Mutations of an antibody Fv against a plasmid stabilization system protein

The Fv covers a surface of strands and neighbouring loops on the plasmid stabilization system protein of Aeoliella mucimassa. All structures and outcomes described here come from calculation, and none was measured in the laboratory.

Target sequence, possibly a single domain: MQNALGETLSQIERSPYLGEQYDHPKLHNVRRVLVNRYSNYSLYYQVNESSILVIRAIHNARQIDSALATPP

Starting Fv: VH: EVQLVESGGGLVQPGGSLRLSCAASGFTFSSYAMTWVRQAPGKGLEWVSYINDDSSTIYYADSVKGRFTISRDNSKNTLYLQMNSLRAEDTAVYYCARQYQEGLSSYLDVWGQGTLVTVSS VL: DIQMTQSPSSLSASVGDRVTITCQASQDIFFFLNWYQQKPGKAPKLLIYDADDLHTGVPSRFSGSGSGTDFTFTISSLQPEDIATYYCQQLLSMPYTFGQGTKVEIK

Predicted complex (target, then binder):
């Protein structure tokens, strides 16, 4: 995990807009990228004039919502 | 209805061990992260430990690290807290909670009733 | 670790009053802050997540605001059933620390 996170961080340093735009009502200019080899983890970050601000890396746990709560 | 029910609390001497269980029903347990929170008598809430849905991510508060072990058995819809080397300051009501996580949002939306652990000579 | 400081520690107010509780984080936590209600002898209950989003089924007299380090929880018109202790919790990074709590009573 740490090596994969480090690789992902290096990628966004080289290509800050690599991550997809993530629209959030309370944060602007947020981008999301999947962590290398750990596709269930996402890295959320903002791109500033001369820096990248990492907000968090979080596991994309799947809650079964109303659409998938009970199979027929 | 969504329920969490803790059990396994009781009176234990310092240095002893207890294993808490949290039985889940009414939802797909294997799809949720889980958290233990404790509350000493007359005191506030204290976060204890976290485990994600597949047990690949586990964290502990510094106050319990090395002594407590969180685990889950998704086939039994049960969360566990193994508590070793218990101390008087571990005396508390222990709550299990279901942790919702999606995108950047996370919160403890379902709580059990709690189980009391008393560590006393 | 991120420390969460609530103010006041306790308050007493009349039915119908506007009640305000504050929570301050020791560092920027963006909007990753939740509010919980704990009635005497009961487990906590989620009221507000992400600083200002009302959890399903929670009455609209409850609201939250703030971002960064300073957060406010408001009960617009205090009701008798709102007697409880209220806790903030940061969810930016583990350990997911709670504030010390604010006890709300009716005069």
């Amino acid at each position: 995990m740490q090596n994969a996170l480090g690789e992902t961080l290096s990628q966004i340093e080289r290509s800050p807009y690599l991550g997809e735009q993530y629209d959030h009502p309370k944060l602007h200019n947020v981008r999301r990228v999947l962590v290398n080899r750990y596709s269930n983890y996402s890295l959320y970050y903002q791109v500033n004039e001369s820096s990248i601000l990492v907000i968090r890396a979080i596991h994309n746990a799947r809650q079964i919502d109303s659409a998938l709560a009970t199979p027929p | 209805e969504v329920q969490l029910v803790e059990s396994g609390g009781g009176l234990v001497q310092p240095g002893g061990s207890l294993r808490l269980s949290c039985a889940a029903s009414g939802f797909t347990f294997s799809s949720y992260a889980m958290t233990w929170v404790r509350q000493a008598p007359g005191k506030g809430l204290e976060w204890v430990s976290y485990i994600n849905d597949d047990s690949s991510t586990i964290y502990y508060a510094d106050s319990v690290k090395g002594r407590f072990t969180i685990s889950r058995d998704n086939s039994k819809n049960t969360l566990y807290l193994q508590m070793n080397s218990l101390r008087a300051e571990d005396t508390a009501v222990y709550y299990c909670a279901r942790q919702y996580q999606e995108g950047l949002s996370s919160y403890l939306d379902v709580w059990g009733q709690g189980t009391l652990v008393t560590v006393s000579s | 670790d991120i420390q969460m400081t609530q103010s006041p520690s306790s308050l007493s107010a009349s039915v119908g009053d506007r009640v305000t509780i504050t929570c301050q984080a020791s560092q920027d936590i963006f909007f990753f802050l939740n509010w919980y209600q704990q009635k005497p002898g009961k487990a906590p209950k989620l009221l507000i997540y992400d600083a200002d989003d009302l959890h399903t089924g929670v009455p609209s007299r409850f609201s939250g605001s703030g971002s960064g380090t300073d957060f406010t929880f408001t009960i617009s018109s205090l009701q008798p059933e709102d007697i409880a202790t209220y806790y903030c919790q940061q969810l930016l990074s583990m350990p997911y620390t709670f504030g010390q709590g604010t006890k709300v009573e009716i005069k």

Numbering is sequential along each chain. Binder residues are labelled heavy or light, and unlabelled residues are the target's. Initially, the heavy chain reaches Y22, Y44, R62 and Q63, while the light chain lies against K26, L27, L53 and I55. Both touch H24 and R56. Each round is compared with the current lead, which at first is the starting Fv.

Round 1. Heavy S106Q + light F31Y + light F32A alters a serine without steady contacts and two rings, light F31 against H24, K26 and L27, and light F32 against I55 and R56. The variant is predicted to bind more weakly and is set aside. It has no reliable pose. Lost nonpolar surface may contribute, but the mutations cannot be separated.

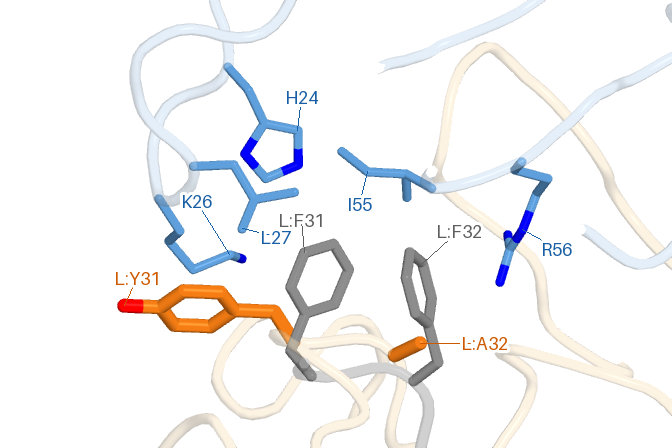
Light F31Y + light F32A with target H24, K26, L27, I55 and R56; old side chains are gray, new ones orange and target residues blue. These views use one predicted model apiece and draw its polar contacts as dashes; the text counts only contacts that most of the models share.

Round 2. Light L91V shortens a CDR-L3 residue whose backbone hydrogen-bonds to R56. Predicted binding is tighter, and this becomes the current lead. The bond survives while the pose shifts: heavy Q101 meets I58 and the heavy G103 backbone bonds to Y44 and N60, although contacts with Y41 and L53 disappear. The smaller side chain probably acts indirectly, letting CDR-H3 settle differently.

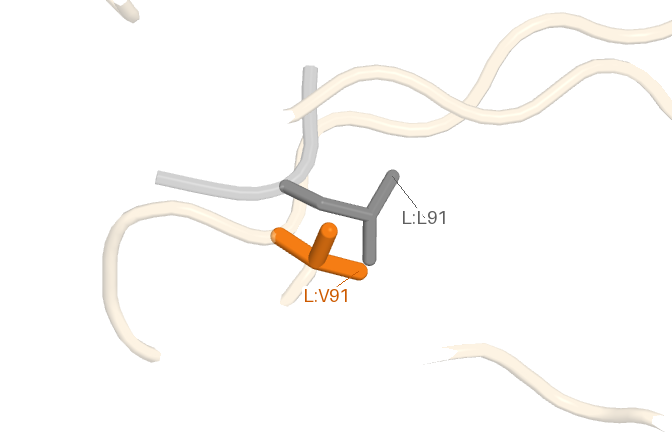
Light L91V, with no target residue near enough to be drawn.

Round 3. Heavy Y32Q + heavy S56Y replaces a CDR-H1 ring resting on Q63 and a CDR-H2 serine grazing S39. The pair is predicted to bind more weakly and is dropped. No dependable pose emerges, so loss of the ring and added bulk in CDR-H2 are both possible causes.

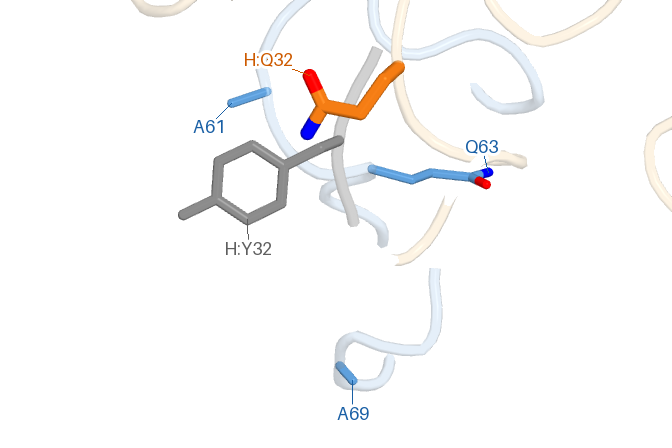
Heavy Y32Q with target A61, Q63 and A69.

Round 4. Heavy E102W + heavy S105T + heavy S106L changes CDR-H3 residues that only brush the target, the glutamate at N60 and Q63, both serines at I58, and heavy S106 also at R56. Weaker binding is predicted, so the current lead stands. The leucine rests against I58, but the tryptophan and threonine make little contact. Lost backbone bonds from heavy G103 to Y44 and light L92 to R56 may outweigh the gain.

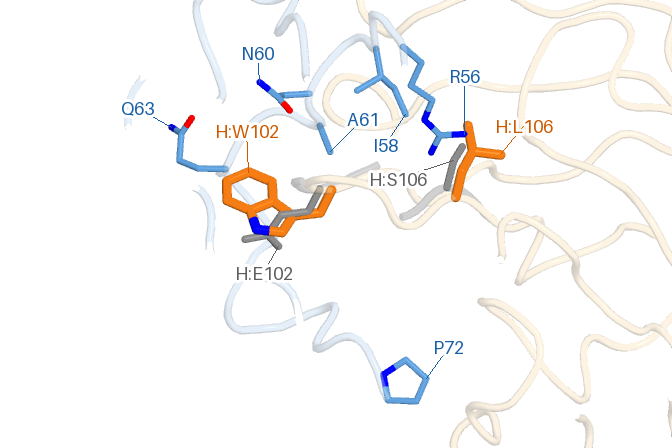
Heavy E102W + heavy S106L with target R56, I58, N60, A61 and Q63.

Round 5. Heavy Y32W + light F32I exchanges the ring on Q63 and the ring on I55 and R56. This combination is predicted to bind more tightly and is carried forward. The tryptophan stays on Q63, whereas the isoleucine only skims I55, so the light-chain ring appears dispensable. Heavy S31 trades a bond to R62 for one to I64, and heavy E102 meets N60. A better seating of the heavy loops may explain the result.

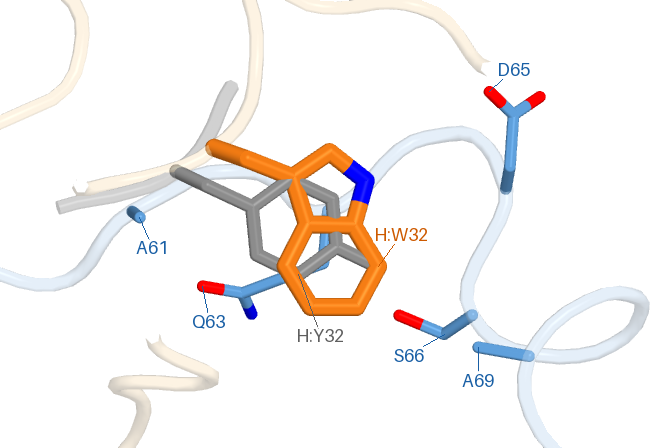
Heavy Y32W with target Q63, D65 and S66.

Round 6. Heavy S31V + heavy Y100R + heavy E102D affects a serine hydrogen-bonded to the backbone of R62, Q63 and I64, a tyrosine on Q63 and a glutamate on N60. The model predicts weaker binding, and none is kept. The arginine forms a salt bridge with D65, but the valine retains only the bond to Q63 and the shorter aspartate leaves N60. The new charge pair seemingly cannot repay these losses.

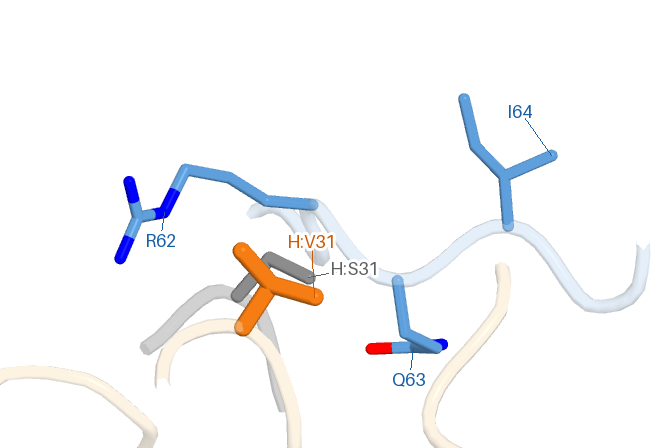
Heavy S31V with target R62, Q63 and I64.

Round 7. Heavy T57D + heavy Y59D + heavy E102W replaces a threonine grazing H59, a tyrosine without steady contacts and the glutamate on N60. Predicted to bind more tightly, the variant becomes the current lead. Heavy D57 lies against H59, heavy D59 remains unengaged, and heavy W102 covers Y22 and N60, though light Y96 loses its bond to R56. The broad indole plausibly helps, but its sparse contact in round 4 suggests that context matters.

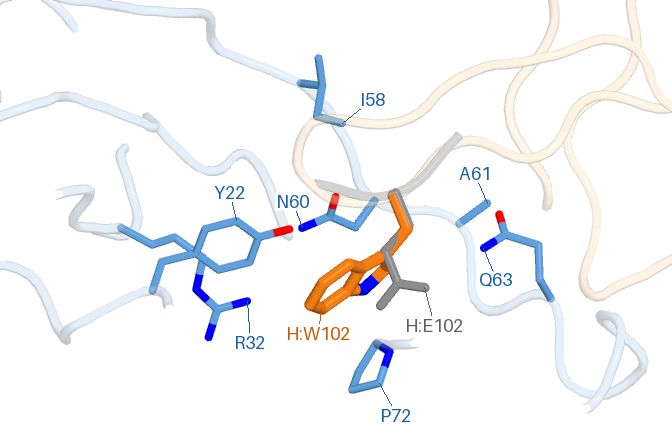
Heavy E102W with target Y22, N60, A61 and Q63.

Round 8. Heavy L104F + light D52Y alters a leucine nestled among Y22, H24 and Y44 and an aspartate salt-bridged to K26. The variant is predicted to bind much more weakly and is discarded. It finds no convincing pose, perhaps because the ring crowds the leucine's site, the charge pair is gone, or both.

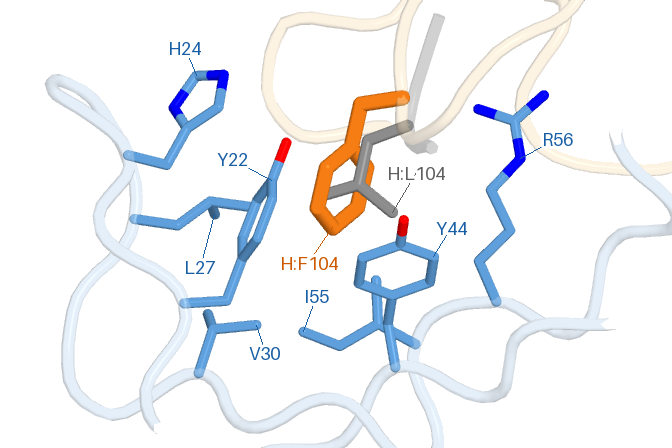
Heavy L104F with target Y22, H24 and Y44.

Round 9. Light D53Q neutralizes the other CDR-L2 aspartate paired with K26. Much weaker binding is predicted, and the aspartate stays. The glutamine scarcely reaches K26, and no other contact change stands out. Because the mutation is made alone, it points directly to the salt bridge, which a neutral amide cannot form.

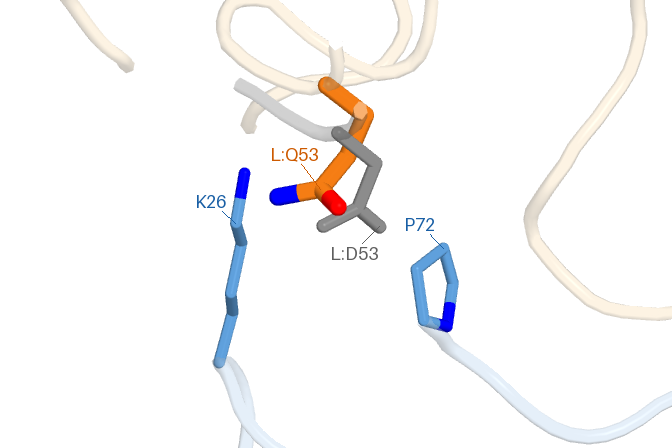
Light D53Q with target K26 and P72.

Round 10. Heavy A33L enlarges a CDR-H1 residue in slight contact with A61. It is predicted to bind far more weakly and is not retained. The leucine presses on A61, and new contacts form with Y41 and H59, but CDR-H3 loses backbone bonds to A61 and R56 and the tryptophan's contact with N60. The extra bulk probably displaces that loop.

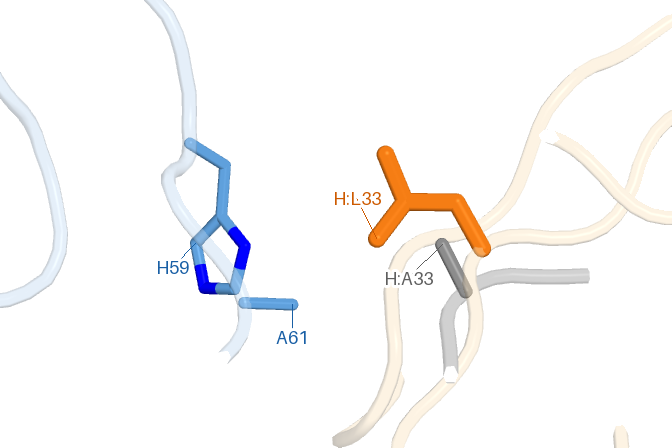
Heavy A33L with target H59 and A61.

Round 11. Heavy S31T + heavy L104R + light D53G changes the serine bonded along R62 to I64, the leucine among Y22, H24 and Y44, and a partner of K26. Binding is expected to be much weaker, leaving the current lead unchanged. No pose is trustworthy. Losing the salt bridge might suffice, as round 9 suggests, and arginine seems ill suited to the aromatic site.

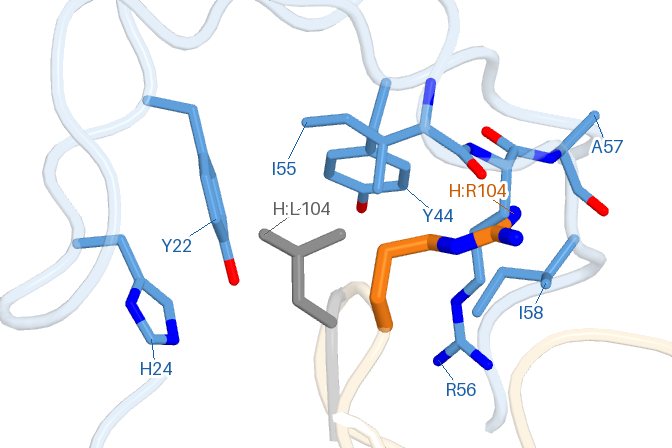
Heavy L104R, laid onto the earlier design's pose, with target Y22, H24, Y44 and R56.

Round 12. Heavy Y100T + light D53Q replaces the ring on Q63 and S66 and, again, the aspartate paired with K26. This pair is predicted to bind far more weakly and is set aside. The pose is uncertain, and since light D53Q was already costly alone, little can be inferred about the threonine.

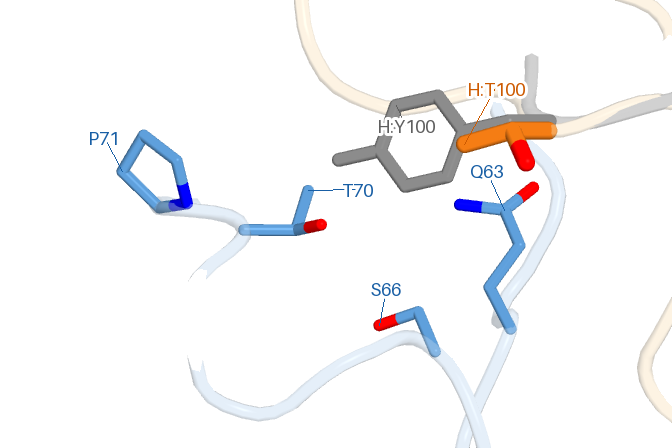
Heavy Y100T, laid onto the earlier design's pose, with target Q63 and S66.

Round 13. Heavy Y100R + light F30Q substitutes the same tyrosine and a CDR-L1 ring covering L27, L53 and I55. The prediction is for much weaker binding, and neither is adopted. The arginine hydrogen-bonds to Q63 but leaves S66, while the glutamine hardly touches the three aliphatic residues. A polar amide is probably poor cover for that hydrophobic patch.

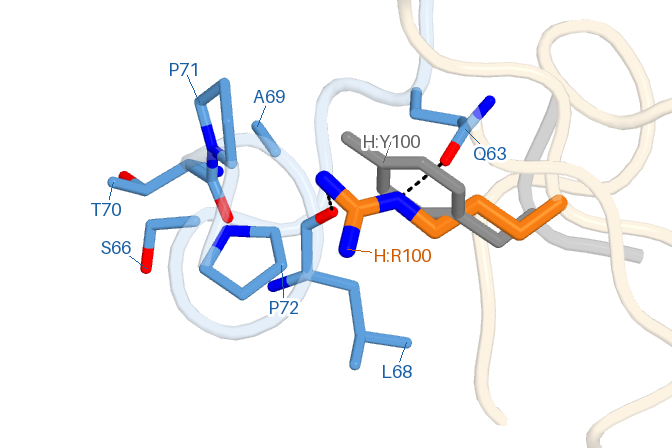
Heavy Y100R with target Q63, S66 and L68.

Round 14. Heavy S30D + heavy S105T + heavy S106L replaces three hydrogen-bonding serines, the first bonded to R62 and the others to R56. The variant is predicted to bind more tightly and takes over as the current lead. The aspartate keeps the backbone bond to R62, and its charge may suit that arginine. The other two give up their bonds and touch only lightly, while heavy Y100 gains L68 and heavy W102 gains P71. Both were in the weaker variant of round 4, so the benefit may depend on context or come from the aspartate.

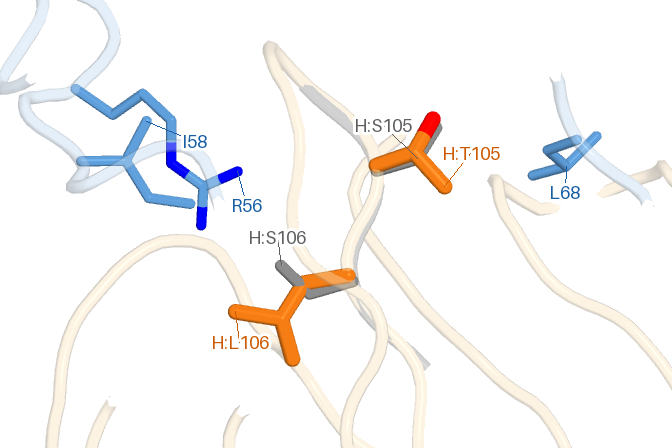
Heavy S105T + heavy S106L with target R56, I58 and L68.

Round 15. Heavy Y107F + light F30M + light D52Y alters a tyrosine on L68, the ring over L27, L53 and I55, and an aspartate paired with K26. Predicted binding is far weaker, so the variant is dropped. It lacks a reliable pose, like the round 8 variant, which casts suspicion on the shared light D52Y without isolating it.

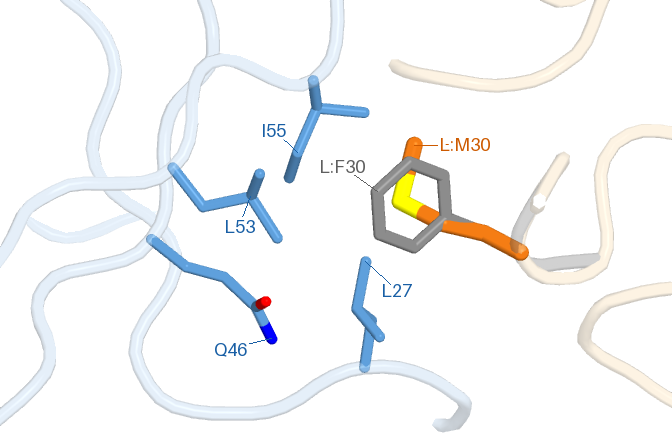
Light F30M, laid onto the earlier design's pose, with target L27, L53 and I55.

Round 16. Heavy S31G + heavy Y100V trims the serine bonded along R62 to I64 and the ring spanning Q63, S66 and L68. The pair is predicted to bind much more weakly and is not carried forward. Glycine keeps only a backbone bond to Q63, valine keeps only L68, and CDR-H3 loses contacts with N60 and A61. The smaller residues apparently leave this target loop poorly supported.

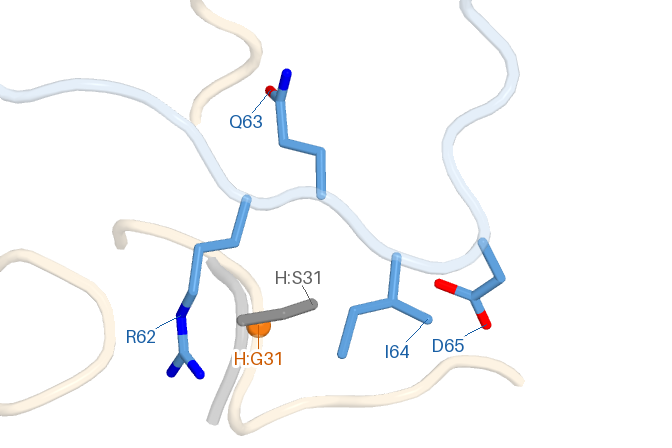
Heavy S31G with target R62, Q63 and I64.

Round 17. Heavy Y100G + heavy L104G + light L92S removes that ring, the leucine against Y22, H24, Y44 and R56, and a leucine that rests on I55 and bonds to R56 through its backbone. Far weaker binding is predicted, and the current lead is kept. No credible pose is found, plausibly because much packing surface is lost and two glycines loosen CDR-H3.

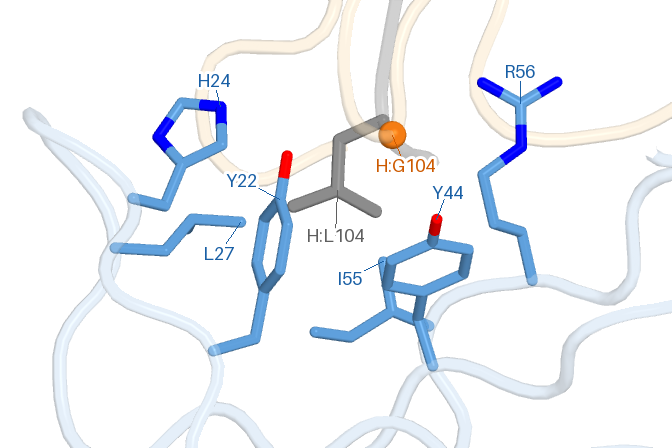
Heavy L104G with target Y22, H24, Y44 and R56.

The best design is that of round 14, carrying heavy S30D + Y32W + T57D + Y59D + E102W + S105T + S106L and light F32I + L91V. It is predicted to bind far more tightly than the starting Fv, with moderate confidence in the modelled interface.

Final Fv: VH: EVQLVESGGGLVQPGGSLRLSCAASGFTFDSWAMTWVRQAPGKGLEWVSYINDDSSDIDYADSVKGRFTISRDNSKNTLYLQMNSLRAEDTAVYYCARQYQWGLTLYLDVWGQGTLVTVSS VL: DIQMTQSPSSLSASVGDRVTITCQASQDIFFILNWYQQKPGKAPKLLIYDADDLHTGVPSRFSGSGSGTDFTFTISSLQPEDIATYYCQQVLSMPYTFGQGTKVEIK

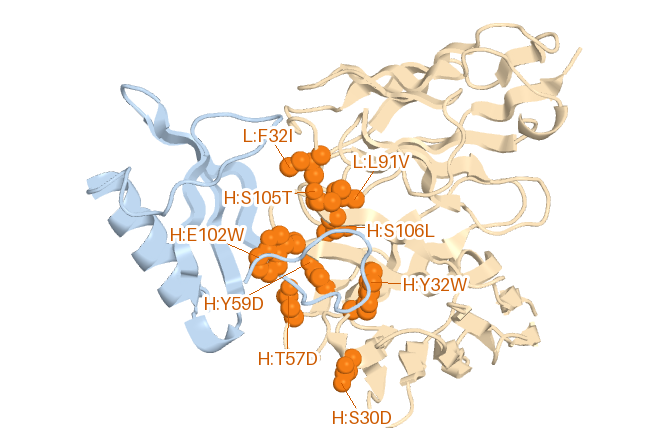
The whole final complex, with the target pale blue, the binder pale orange and side chains differing from the start as orange spheres.

The predictions favor a binder that meets K26 with negative charge, at light D53 and probably light D52, and covers the nearby hydrophobic surface with light F30, F31 and L92. They favor a leucine at heavy 104 among Y22, H24 and Y44, and a compact valine at light 91. Along the target loop from N60 to P71, they favor aromatic side chains at heavy 32, 100 and 102, with a hydrogen-bonding serine at heavy 31. Several of these preferences rest on combined mutations and remain tentative. The clearest things to avoid are neutralizing light D53 and adding bulk at heavy A33, where closer contact appears to cost CDR-H3 its backbone bonds to the target.